User: I want to understand what a nanobody needs to hold the bacterial ribosomal protein bL21, part of the large ribosomal subunit. Which surface does the binder cover? The sequences are below, and I number each chain sequentially from its first residue.
Target, bL21: MYAILNIGGKSYKISKDSEILVDLREAKEGEKLSFNTVTLFRDEKEIIVGTPYVDKIKVDAKVVDPLVKGEKQTVFKYKSKTNYRVKTGHRQKFTLIKITDIKAAKATAAAE
Starting nanobody: EVQLVESGGGQVETGGSLRLSCQASGSIFSVFVYAWFRQRPGKEREFVATIDTDDDDTTYGSSVKGRFTISRDNAKSTVYLQMNSLKPEDTAVYYCYAESQYGQSWGQGTQVTVSS

The predicted pose of the binder on its target:
Amino acid sequence: MYAILNIGGKSYKISKDSEILVDLREAKEGEKLSFNTVTLFRDEKEIIVGTPYVDKIKVDAKVVDPLVKGEKQTVFKYKSKTNYRVKTGHRQKFTLIKITDIKAAKATAAAE
Amino acid sequence: EVQLVESGGGQVETGGSLRLSCQASGSIFSVFVYAWFRQRPGKEREFVATIDTDDDDTTYGSSVKGRFTISRDNAKSTVYLQMNSLKPEDTAVYYCYAESQYGQSWGQGTQVTVSS
């Protein structure tokens, strides 16, 4: 059983207990979140595709770590007089959330 | 973004076979699932088959299970629908569908006509 959840214009494949890195958002550790922007739901017997959303599915999550830095990228700068490199690092920033529940109402699988 | 182009539709007699193709392009590495849907005359668009991109797990609509097979060729970025034992009730426009990180994508549709 999984769903496709849209957060901030990006979609994520999620199941109960999934931890996902979403784009950085204002949040506190332990904060509870709720989403209804599910675009697809699948279990072992059915698939439901939203148009664009599957209206009767709600996803609950909690914030695990409000700020996670991605992999550090090293950017080198050369100083002209000494052939000297200056390392600079930057990281994309994320919020780590855990999916705590996916609550589904039964629906006929159909696409418009 | 993902673009989908169907081909392989046409006319076939009852009991015959047809294979539809869907060529995917664009941000295809972000696709979670491909599917086929169809719209029969006077009916709503309905689910036919899915294939997940991470493990190739498949699901079929009850009216086509055992007769239709969805598959993909990753090297060619192509999704197939093998349709066997065709019936007049299978007459429809067949649509390729993809869901990716960037949203939902539909193909233009290909007509399949099954004659008696």
């Amino acid at each position: 059983m999984y769903a496709i959840l849209n957060i901030g214009g990006k979609s994520y494949k999620i199941s109960k207990d999934s931890e996902i890195l979403v784009d950085l958002r204002e949040a506190k550790e332990g904060e509870k979140l709720s989403f209804n922007t599910v675009t697809l739901f699948r279990d072992e017997k059915e698939i439901i595709v939203g148009t664009p959303y599957v209206d009767k599915i709600k996803v609950d999550a909690k914030v695990v770590d409000p700020l996670v830095k991605g992999e550090k990228q090293t950017v080198f700068k050369y100083k002209s007089k000494t052939n000297y490199r200056v390392k600079t690092g930057h990281r994309q920033k994320f919020t780590l959330i855990k999916i705590t529940d996916i609550k589904a109402a039964k629906a006929t699988a159909a696409a418009e | 973004e993902v673009q989908l182009v169907e081909s392989g539709g046409g006319q076939v007699e009852t009991g015959g076979s047809l294979r539809l193709s869907c060529q995917a392009s664009g941000s295809i590495f972000s696709v979670f699932v491909y599917a086929w849907f169809r719209q029969r005359p006077g009916k709503e668009r309905e689910f036919v088959a899915t294939i997940d991109t991470d493990d190739d797990d498949t699901t079929y609509g009850s009216s086509v299970k055992g007769r239709f097979t969805i598959s993909r060729d990753n090297a060619k970025s192509t999704v197939y629908l093998q349709m066997n034992s065709l019936k007049p009730e299978d007459t429809a426009v067949y649509y390729c569908y993809a869901e990716s990180q960037y949203g939902q994508s539909w193909g233009q549709g290909t007509q399949v006509t099954v004659s008696s």

Model: It covers a patch made mostly of strands, with a few loop residues at one edge. The target's Ile4, Leu40, Ile47 and Val49 give it a greasy character, with Pro52 in a nearby loop. Around them sit the positive target residues Lys10, Lys13 and Arg42, and polar ones such as Tyr2, Ser11 and Thr39.

In the starting binder, Phe32 in CDR1 lies against target Ile4, Ser11, Tyr12 and Lys13. CDR2 brings acids: Asp52 and Asp57 pair with Arg42, and Asp54 with Lys13. CDR3 supplies Tyr97 against Val49, Glu99 near Ile4, Thr39 and Leu40, and Gln104 at Thr39 and Gly50. All of this is modelled: the structures, and every call on whether an edit strengthens, weakens or keeps binding, are computed rather than measured.

User: Before I put the CDR3 double edit Glu99Ile plus Gln104Ile on the order sheet, tell me: is it expected to hurt binding?

Model: No, it is predicted to help, and it becomes the new parent. Glu99 touches the target's Ile4, Thr39 and Leu40 and hydrogen-bonds to Thr39. Ile99 gives up that bond but keeps all three neighbours. Gln104 bonds to the backbone of Thr39 and Gly50, whereas Ile104 rests on Thr39 and Pro52. Greasy side chains probably suit this mostly nonpolar area better, though the pair can't show which edit matters more.

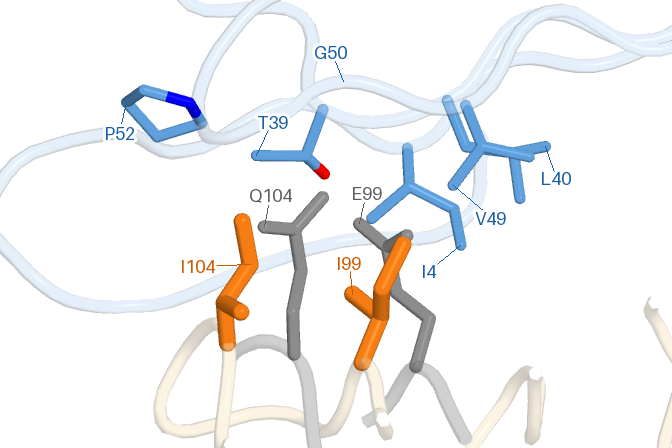
Close-up of Glu99Ile and Gln104Ile, with the old side chains in gray, the new ones in orange, and target residues Ile4, Thr39, Leu40, Val49, Gly50 and Pro52 in blue. In every panel, a dashed line is a polar contact in that particular model; the description keeps to bonds found in a majority of the models.

User: Is the Tyr102His variant, also in CDR3, worth pursuing for binding?

Model: No, it is predicted to bind worse, so the parent stays. Tyr102 only grazes the target's Gly9, and His102 does the same. The contacts therefore don't explain the loss.

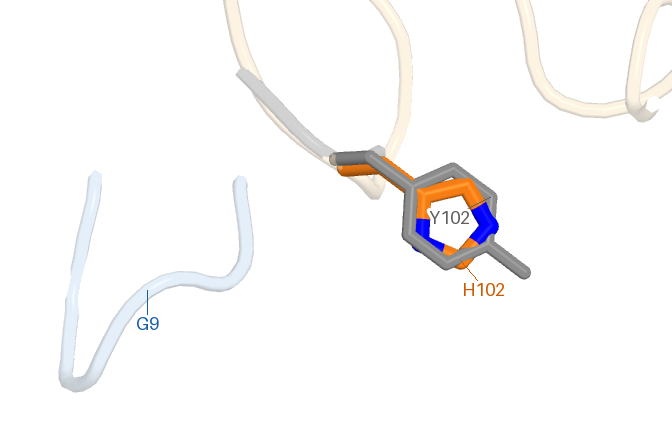
Close-up of Tyr102His beside target residue Gly9.

User: What's the verdict on Tyr97Phe together with Ile104Leu?

Model: Detrimental, by a wide margin in the predictions, and the parent is kept. In the parent, Tyr97 lies on the target's Val49 and its side chain hydrogen-bonds to the backbone of Gly50, while Ile104 covers Thr39 and Pro52. With both edits, the model no longer settles on a trustworthy binding arrangement. Phe97 lacks the hydroxyl needed for that hydrogen bond, which may contribute, but the two edits came together and the blame can't be divided.

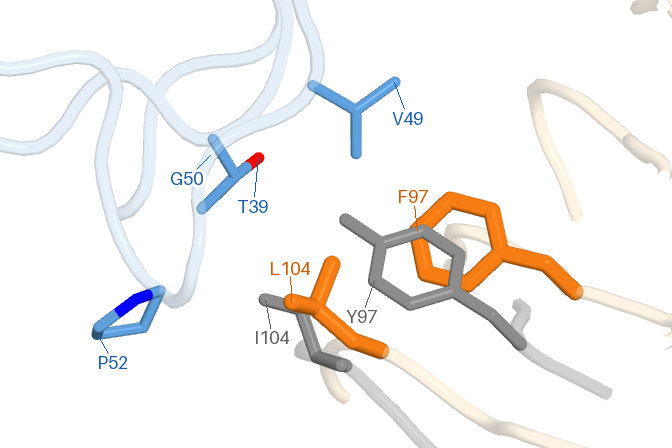
Close-up of Tyr97Phe and Ile104Leu near target residues Thr39, Val49, Gly50 and Pro52.

User: My supervisor wants this one checked: is the version with Ile99Leu and Ile104Phe a better binder than the parent?

Model: No, it is predicted to be a much poorer one, and the parent doesn't change. Ile99 sits against the target's Ile4, Thr39 and Leu40, and Ile104 against Thr39 and Pro52. The variant yields no dependable placement on the target, so there are no new contacts to compare. Both replacements are still greasy, so polarity isn't the problem. Perhaps the new shapes fit less well, but which edit does the harm is unknown.

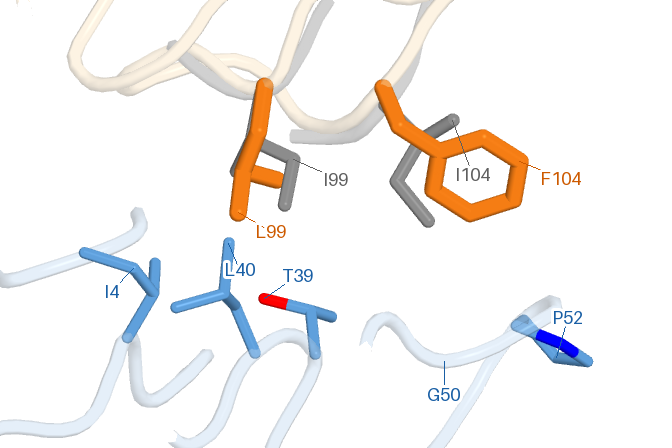
Close-up of Ile99Leu and Ile104Phe near target residues Ile4, Thr39, Leu40, Gly50 and Pro52.

User: Is Ile99Met on its own an upgrade over the parent for binding?

Model: No, the prediction is a sideways move, so the parent carries on. Met99 keeps the same three target neighbours, Ile4, Thr39 and Leu40. Elsewhere, Asp55 gains a salt bridge with Arg42, while Ile104 loses its contact with Thr39. Methionine is also greasy and of similar bulk, which probably explains why it is tolerated.

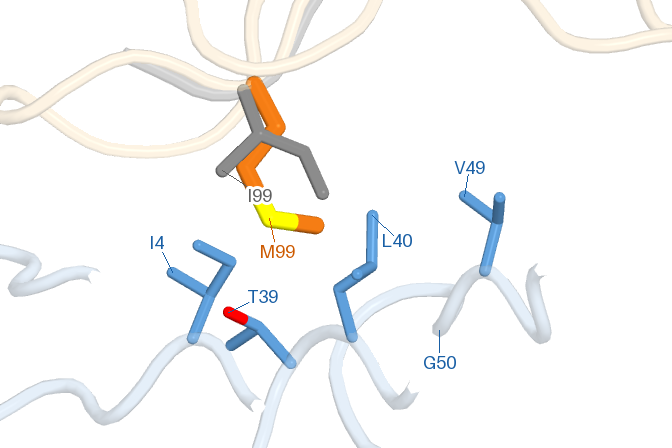
Close-up of Ile99Met near target residues Ile4, Thr39, Leu40, Val49 and Gly50.

User: What's the expected effect of Phe32Leu, in CDR1?

Model: Negative, and strongly so in the predictions; the parent remains. Phe32 spreads over the target's Ile4, Ser11, Tyr12 and Lys13. With Leu32, the model can't place the binder with any assurance. Leucine is greasy but smaller and has no ring, so it probably can't fill the same space.

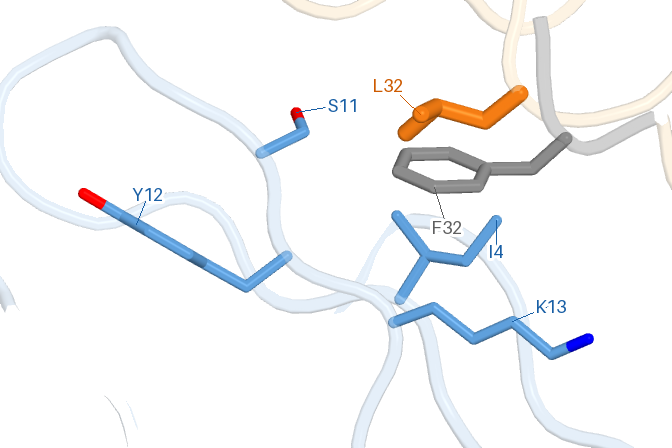
Close-up of Phe32Leu near target residues Ile4, Ser11, Tyr12 and Lys13.

User: Before Gln101Tyr in CDR3 goes on the order sheet: is it expected to hurt binding?

Model: No, it is predicted to help a great deal, and this version becomes the parent. Gln101 meets the target only through a backbone-to-backbone hydrogen bond with Ser11. Tyr101 keeps that bond and adds side-chain contact with Lys10 and Tyr12. Its neighbour Tyr102 now reaches Lys10 too, although Asp52 loses its salt bridge with Arg42. The likely gain is a broad aromatic surface where the old side chain did little.

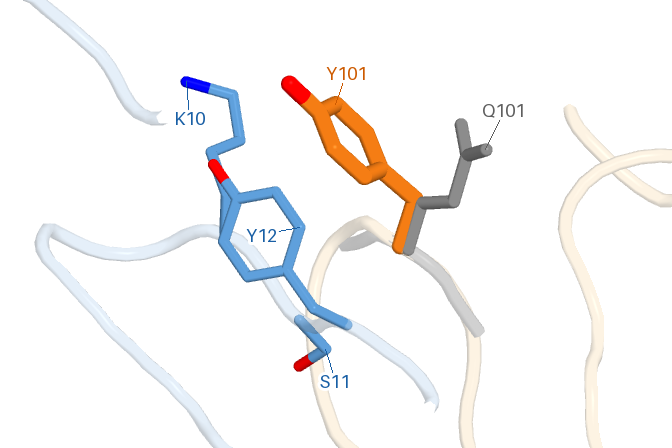
Close-up of Gln101Tyr near target residues Lys10, Ser11 and Tyr12.

User: Is the variant with Asp54Phe in CDR2 and Tyr102Arg in CDR3 worth pursuing for binding?

Model: No, it is predicted to bind far worse, so the parent holds. Asp54 forms a salt bridge with the target's Lys13, which Phe54 merely brushes. Tyr102 lies on Lys10, but Arg102 only skims Gly9. Phe32 and Tyr101 both lose their contact with Tyr12 as well. One edit removes a negative charge and the other adds a positive one beside a lysine-bearing surface, a poor match in charge, though their separate costs are unknown.

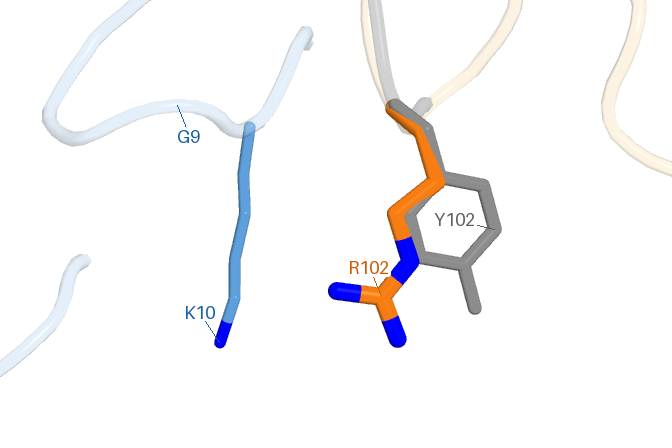
Close-up of Tyr102Arg near target residues Gly9 and Lys10.

User: What's the verdict on Tyr97Asn?

Model: Detrimental, and heavily so by prediction; the parent is unchanged. Tyr97 combines contact on the target's Val49 with a side-chain hydrogen bond to the backbone of Gly50. With Asn97, no reliable binding arrangement emerges. Asparagine is polar but small and has no ring, so it probably can't replace the tyrosine's cover over Val49.

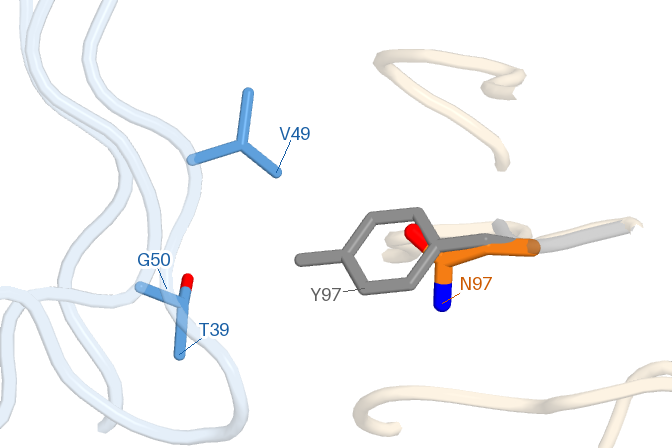
Close-up of Tyr97Asn, with the variant laid onto the earlier design's pose, near target residues Thr39, Val49 and Gly50.

User: Another one for my supervisor: is the Phe29Ser version, changed in CDR1, a better binder than the parent?

Model: No, the two are predicted to be on par, and the parent stays in place. Neither Phe29 nor Ser29 has a lasting contact with the target. Phe32 does lose its touch on Tyr12, but the forecast hardly moves. A residue away from the interface probably has little direct influence on binding.

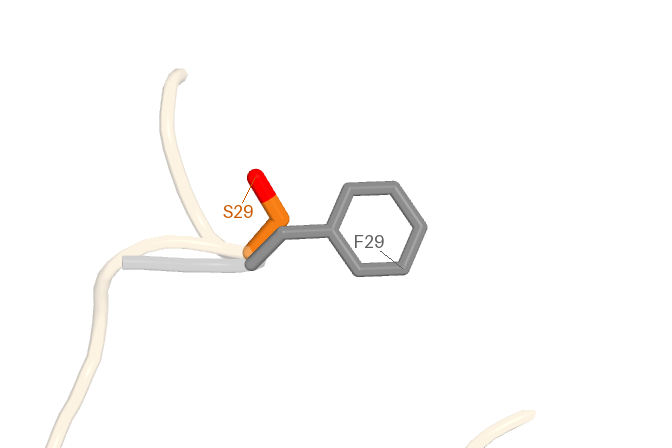
Close-up of Phe29Ser, where no target residue is close enough to be drawn.

User: Is Thr50Val, in CDR2, an upgrade over the parent for binding?

Model: Yes, it is a predicted upgrade, and it becomes the parent. Thr50 touches the target's Ile47, while Val50 touches both Ile47 and Val49. Asp52 and Asp55 now each pair with Arg42, and the Thr59 side chain bonds to the backbone of Ile47 instead of to Arg42. Swapping a polar hydroxyl for a methyl group probably suits these two greasy neighbours.

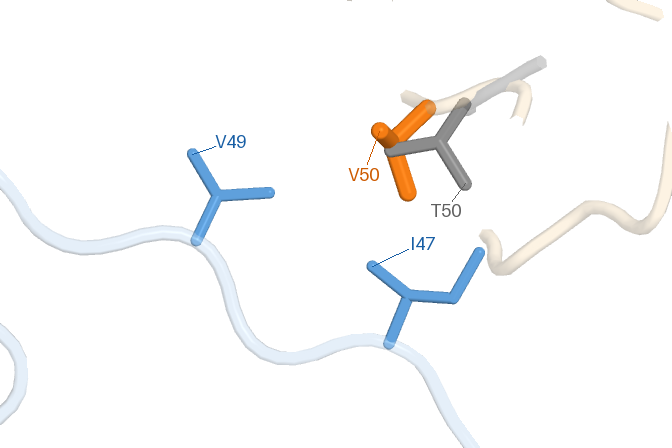
Close-up of Thr50Val near target residues Ile47 and Val49.

User: What's the expected effect of Tyr101Leu?

Model: Negative, by prediction, so the parent is retained. Tyr101 covers the target's Lys10 and Tyr12, and Leu101 loses both, keeping just the backbone-to-backbone bond with Ser11. Tyr102 also comes away from Lys10, and Asp54 loses its salt bridge with Lys13. Leucine is greasy but has no ring, so this spot seems to reward the larger aromatic surface.

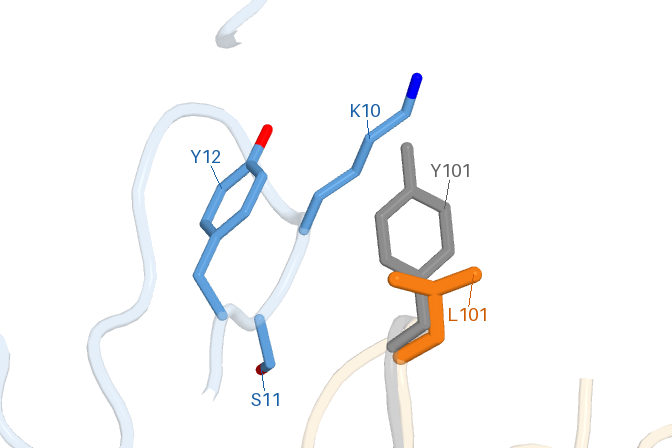
Close-up of Tyr101Leu near target residues Lys10, Ser11 and Tyr12.

User: Before I put Gly103Tyr, in CDR3, on the order sheet: should I expect it to hurt binding?

Model: Yes, predicted binding suffers, and the parent is not replaced. Gly103 skims past the target's Asn6, Gly9 and Ser11. Tyr103 finds no stable partner there, even though Thr59 gains contact with Glu46 and Trp106 with Thr51. The likeliest reason is size: there may be little room for a bulky side chain.

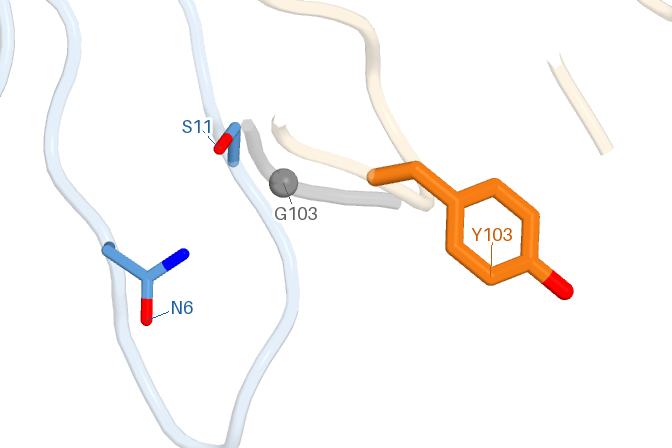
Close-up of Gly103Tyr near target residues Asn6 and Ser11.

User: Is the variant with Val50Pro and Ile104Gln worth pursuing for binding?

Model: No, it is predicted to bind much worse, and the parent stands. Val50 touches the target's Ile47 and Val49, but Pro50 keeps only Ile47. Gln104 stays on Pro52 and bonds to its backbone, yet loses Thr39. Thr59 also leaves Ile47, and Tyr102 leaves Lys10. Reduced greasy contact may be part of the cause, but this pair alone can't say which edit is responsible.

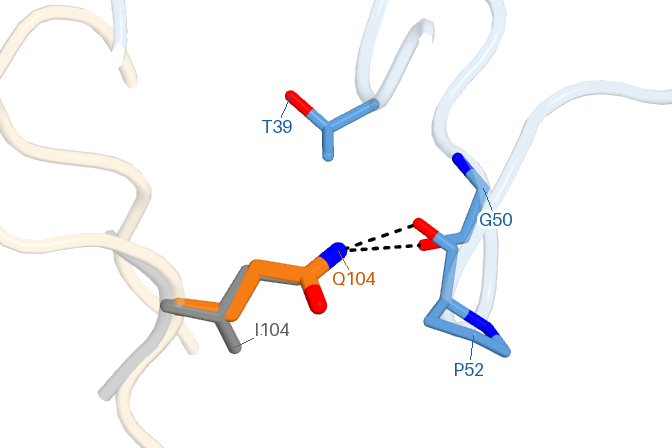
Close-up of Ile104Gln near target residues Thr39, Gly50 and Pro52.

User: What's the verdict on Asp57Glu, in CDR2?

Model: Neutral, according to the predictions, so the parent continues. Asp57 touches the target's Arg42 and forms a salt bridge with it. Glu57 keeps the contact but not the salt bridge. The negative charge remains nearby, which may be why so little changes.

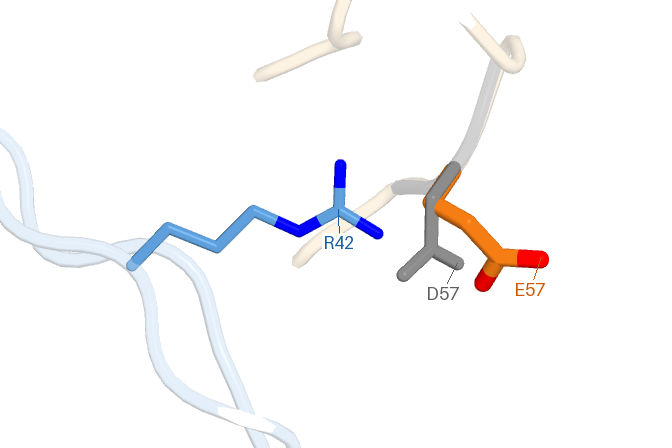
Close-up of Asp57Glu near target residue Arg42.

User: My supervisor asks about position 32 again: is the Phe32Tyr version a better binder than the parent?

Model: No, it is predicted to be a far poorer one, and the parent is kept. Phe32 rests on the target's Ile4, Ser11 and Lys13. Tyr32 has no stable contact, and the whole binder shifts on the target. Ile99 loses Ile4, and Asp54 loses its salt bridge with Lys13. The ring is still there, so the added polar hydroxyl is the probable culprit.

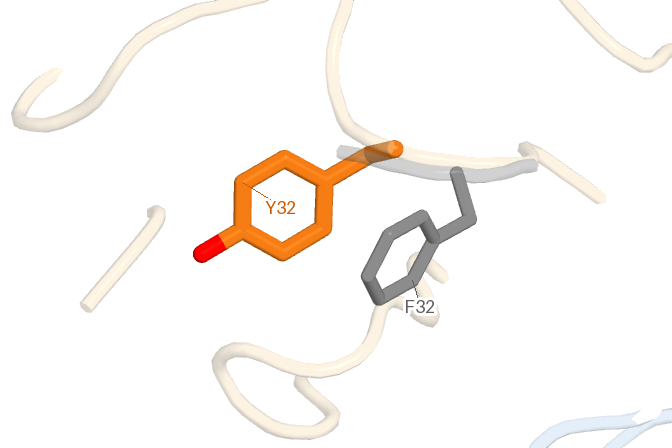
Close-up of Phe32Tyr, with the old binder laid onto the new pose and no target residue close enough to be drawn.

User: Is the CDR2 pair Asp52His and Thr59His an upgrade over the parent for binding?

Model: No, it is a steep downgrade in the predictions, and the parent survives. Asp52 hydrogen-bonds to the target's Tyr2 and forms a salt bridge with Arg42. His52 keeps the bond and touches both residues, but the salt bridge is gone. His59 stays against Ile47 without Thr59's bond to that residue's backbone. Losing a negative charge opposite Arg42 probably hurts, though the share due to each edit is unresolved.

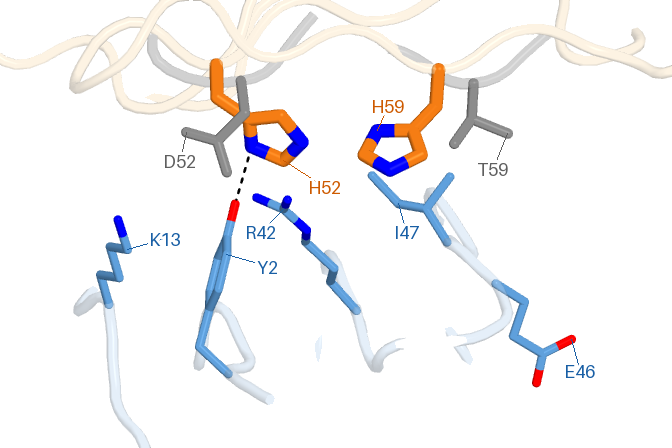
Close-up of Asp52His and Thr59His near target residues Tyr2, Lys13, Arg42, Glu46 and Ile47.

User: What's the expected effect of Asp52Glu with Ile104Gln?

Model: Neutral, so the parent is still the one to beat. Glu52 preserves the hydrogen bond to the target's Tyr2 and the salt bridge with Arg42, and also reaches Ile47. Gln104 stays on Thr39 and Pro52 and bonds to the backbone of Gly50 and Pro52. Against that, Asp55 loses its salt bridge with Arg42, and Thr59 its bond to Ile47. Keeping the acid's charge at position 52 probably helps the pair hold level.

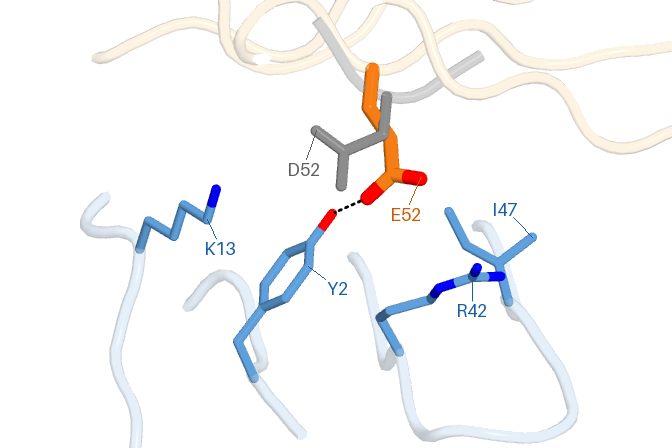
Close-up of Asp52Glu near target residues Tyr2, Lys13, Arg42 and Ile47.

User: So which design finishes on top, and what does it carry?

Model: The parent that came out of the Thr50Val round. It differs from the start by Thr50Val, Glu99Ile, Gln101Tyr and Gln104Ile, and is predicted to bind far better than the starting nanobody. Whether it really binds is unknown.
Final nanobody: EVQLVESGGGQVETGGSLRLSCQASGSIFSVFVYAWFRQRPGKEREFVAVIDTDDDDTTYGSSVKGRFTISRDNAKSTVYLQMNSLKPEDTAVYYCYAISYYGISWGQGTQVTVSS

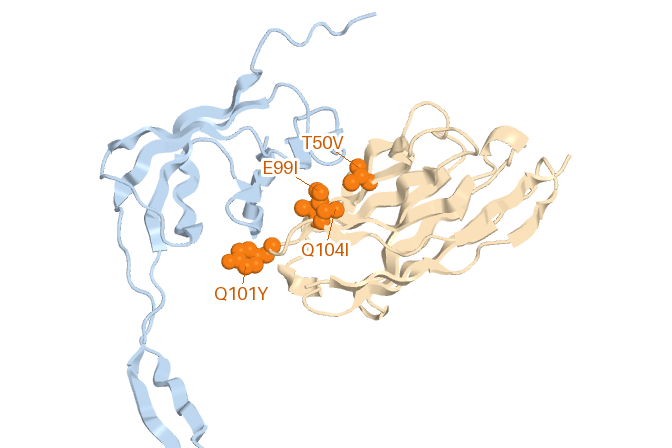
The whole final complex, with the target in pale blue, the binder in pale orange, and the side chains that differ from the start as orange spheres.

User: What, then, does this target want from a binder?

Model: The predictions favor a greasy and aromatic core with acids around it. Position 32 should stay phenylalanine, since both leucine and tyrosine fare far worse. Position 97 favors tyrosine: asparagine fails clearly, while phenylalanine was seen only in a failing pair. Position 101 also favors tyrosine, which is predicted to beat both glutamine and leucine by lying over the target's Lys10 and Tyr12.

Small greasy side chains suit the middle. Valine at 50 is favored over threonine beside Ile47 and Val49. At 99, isoleucine and methionine look equivalent. Isoleucine serves well at 104, but glutamine held level when paired with Asp52Glu, so that spot may be more forgiving.

Around this core, keep negative charge facing Arg42 and Lys13. Aspartate or glutamate appears acceptable at 57, and probably at 52, while aspartate at 54 has a salt bridge worth protecting. Avoid bulk at Gly103, and leave Tyr102 alone, since histidine there is predicted to weaken binding and arginine appeared in a failing pair. Position 29 seems free to vary, at least to serine, because it doesn't touch the target.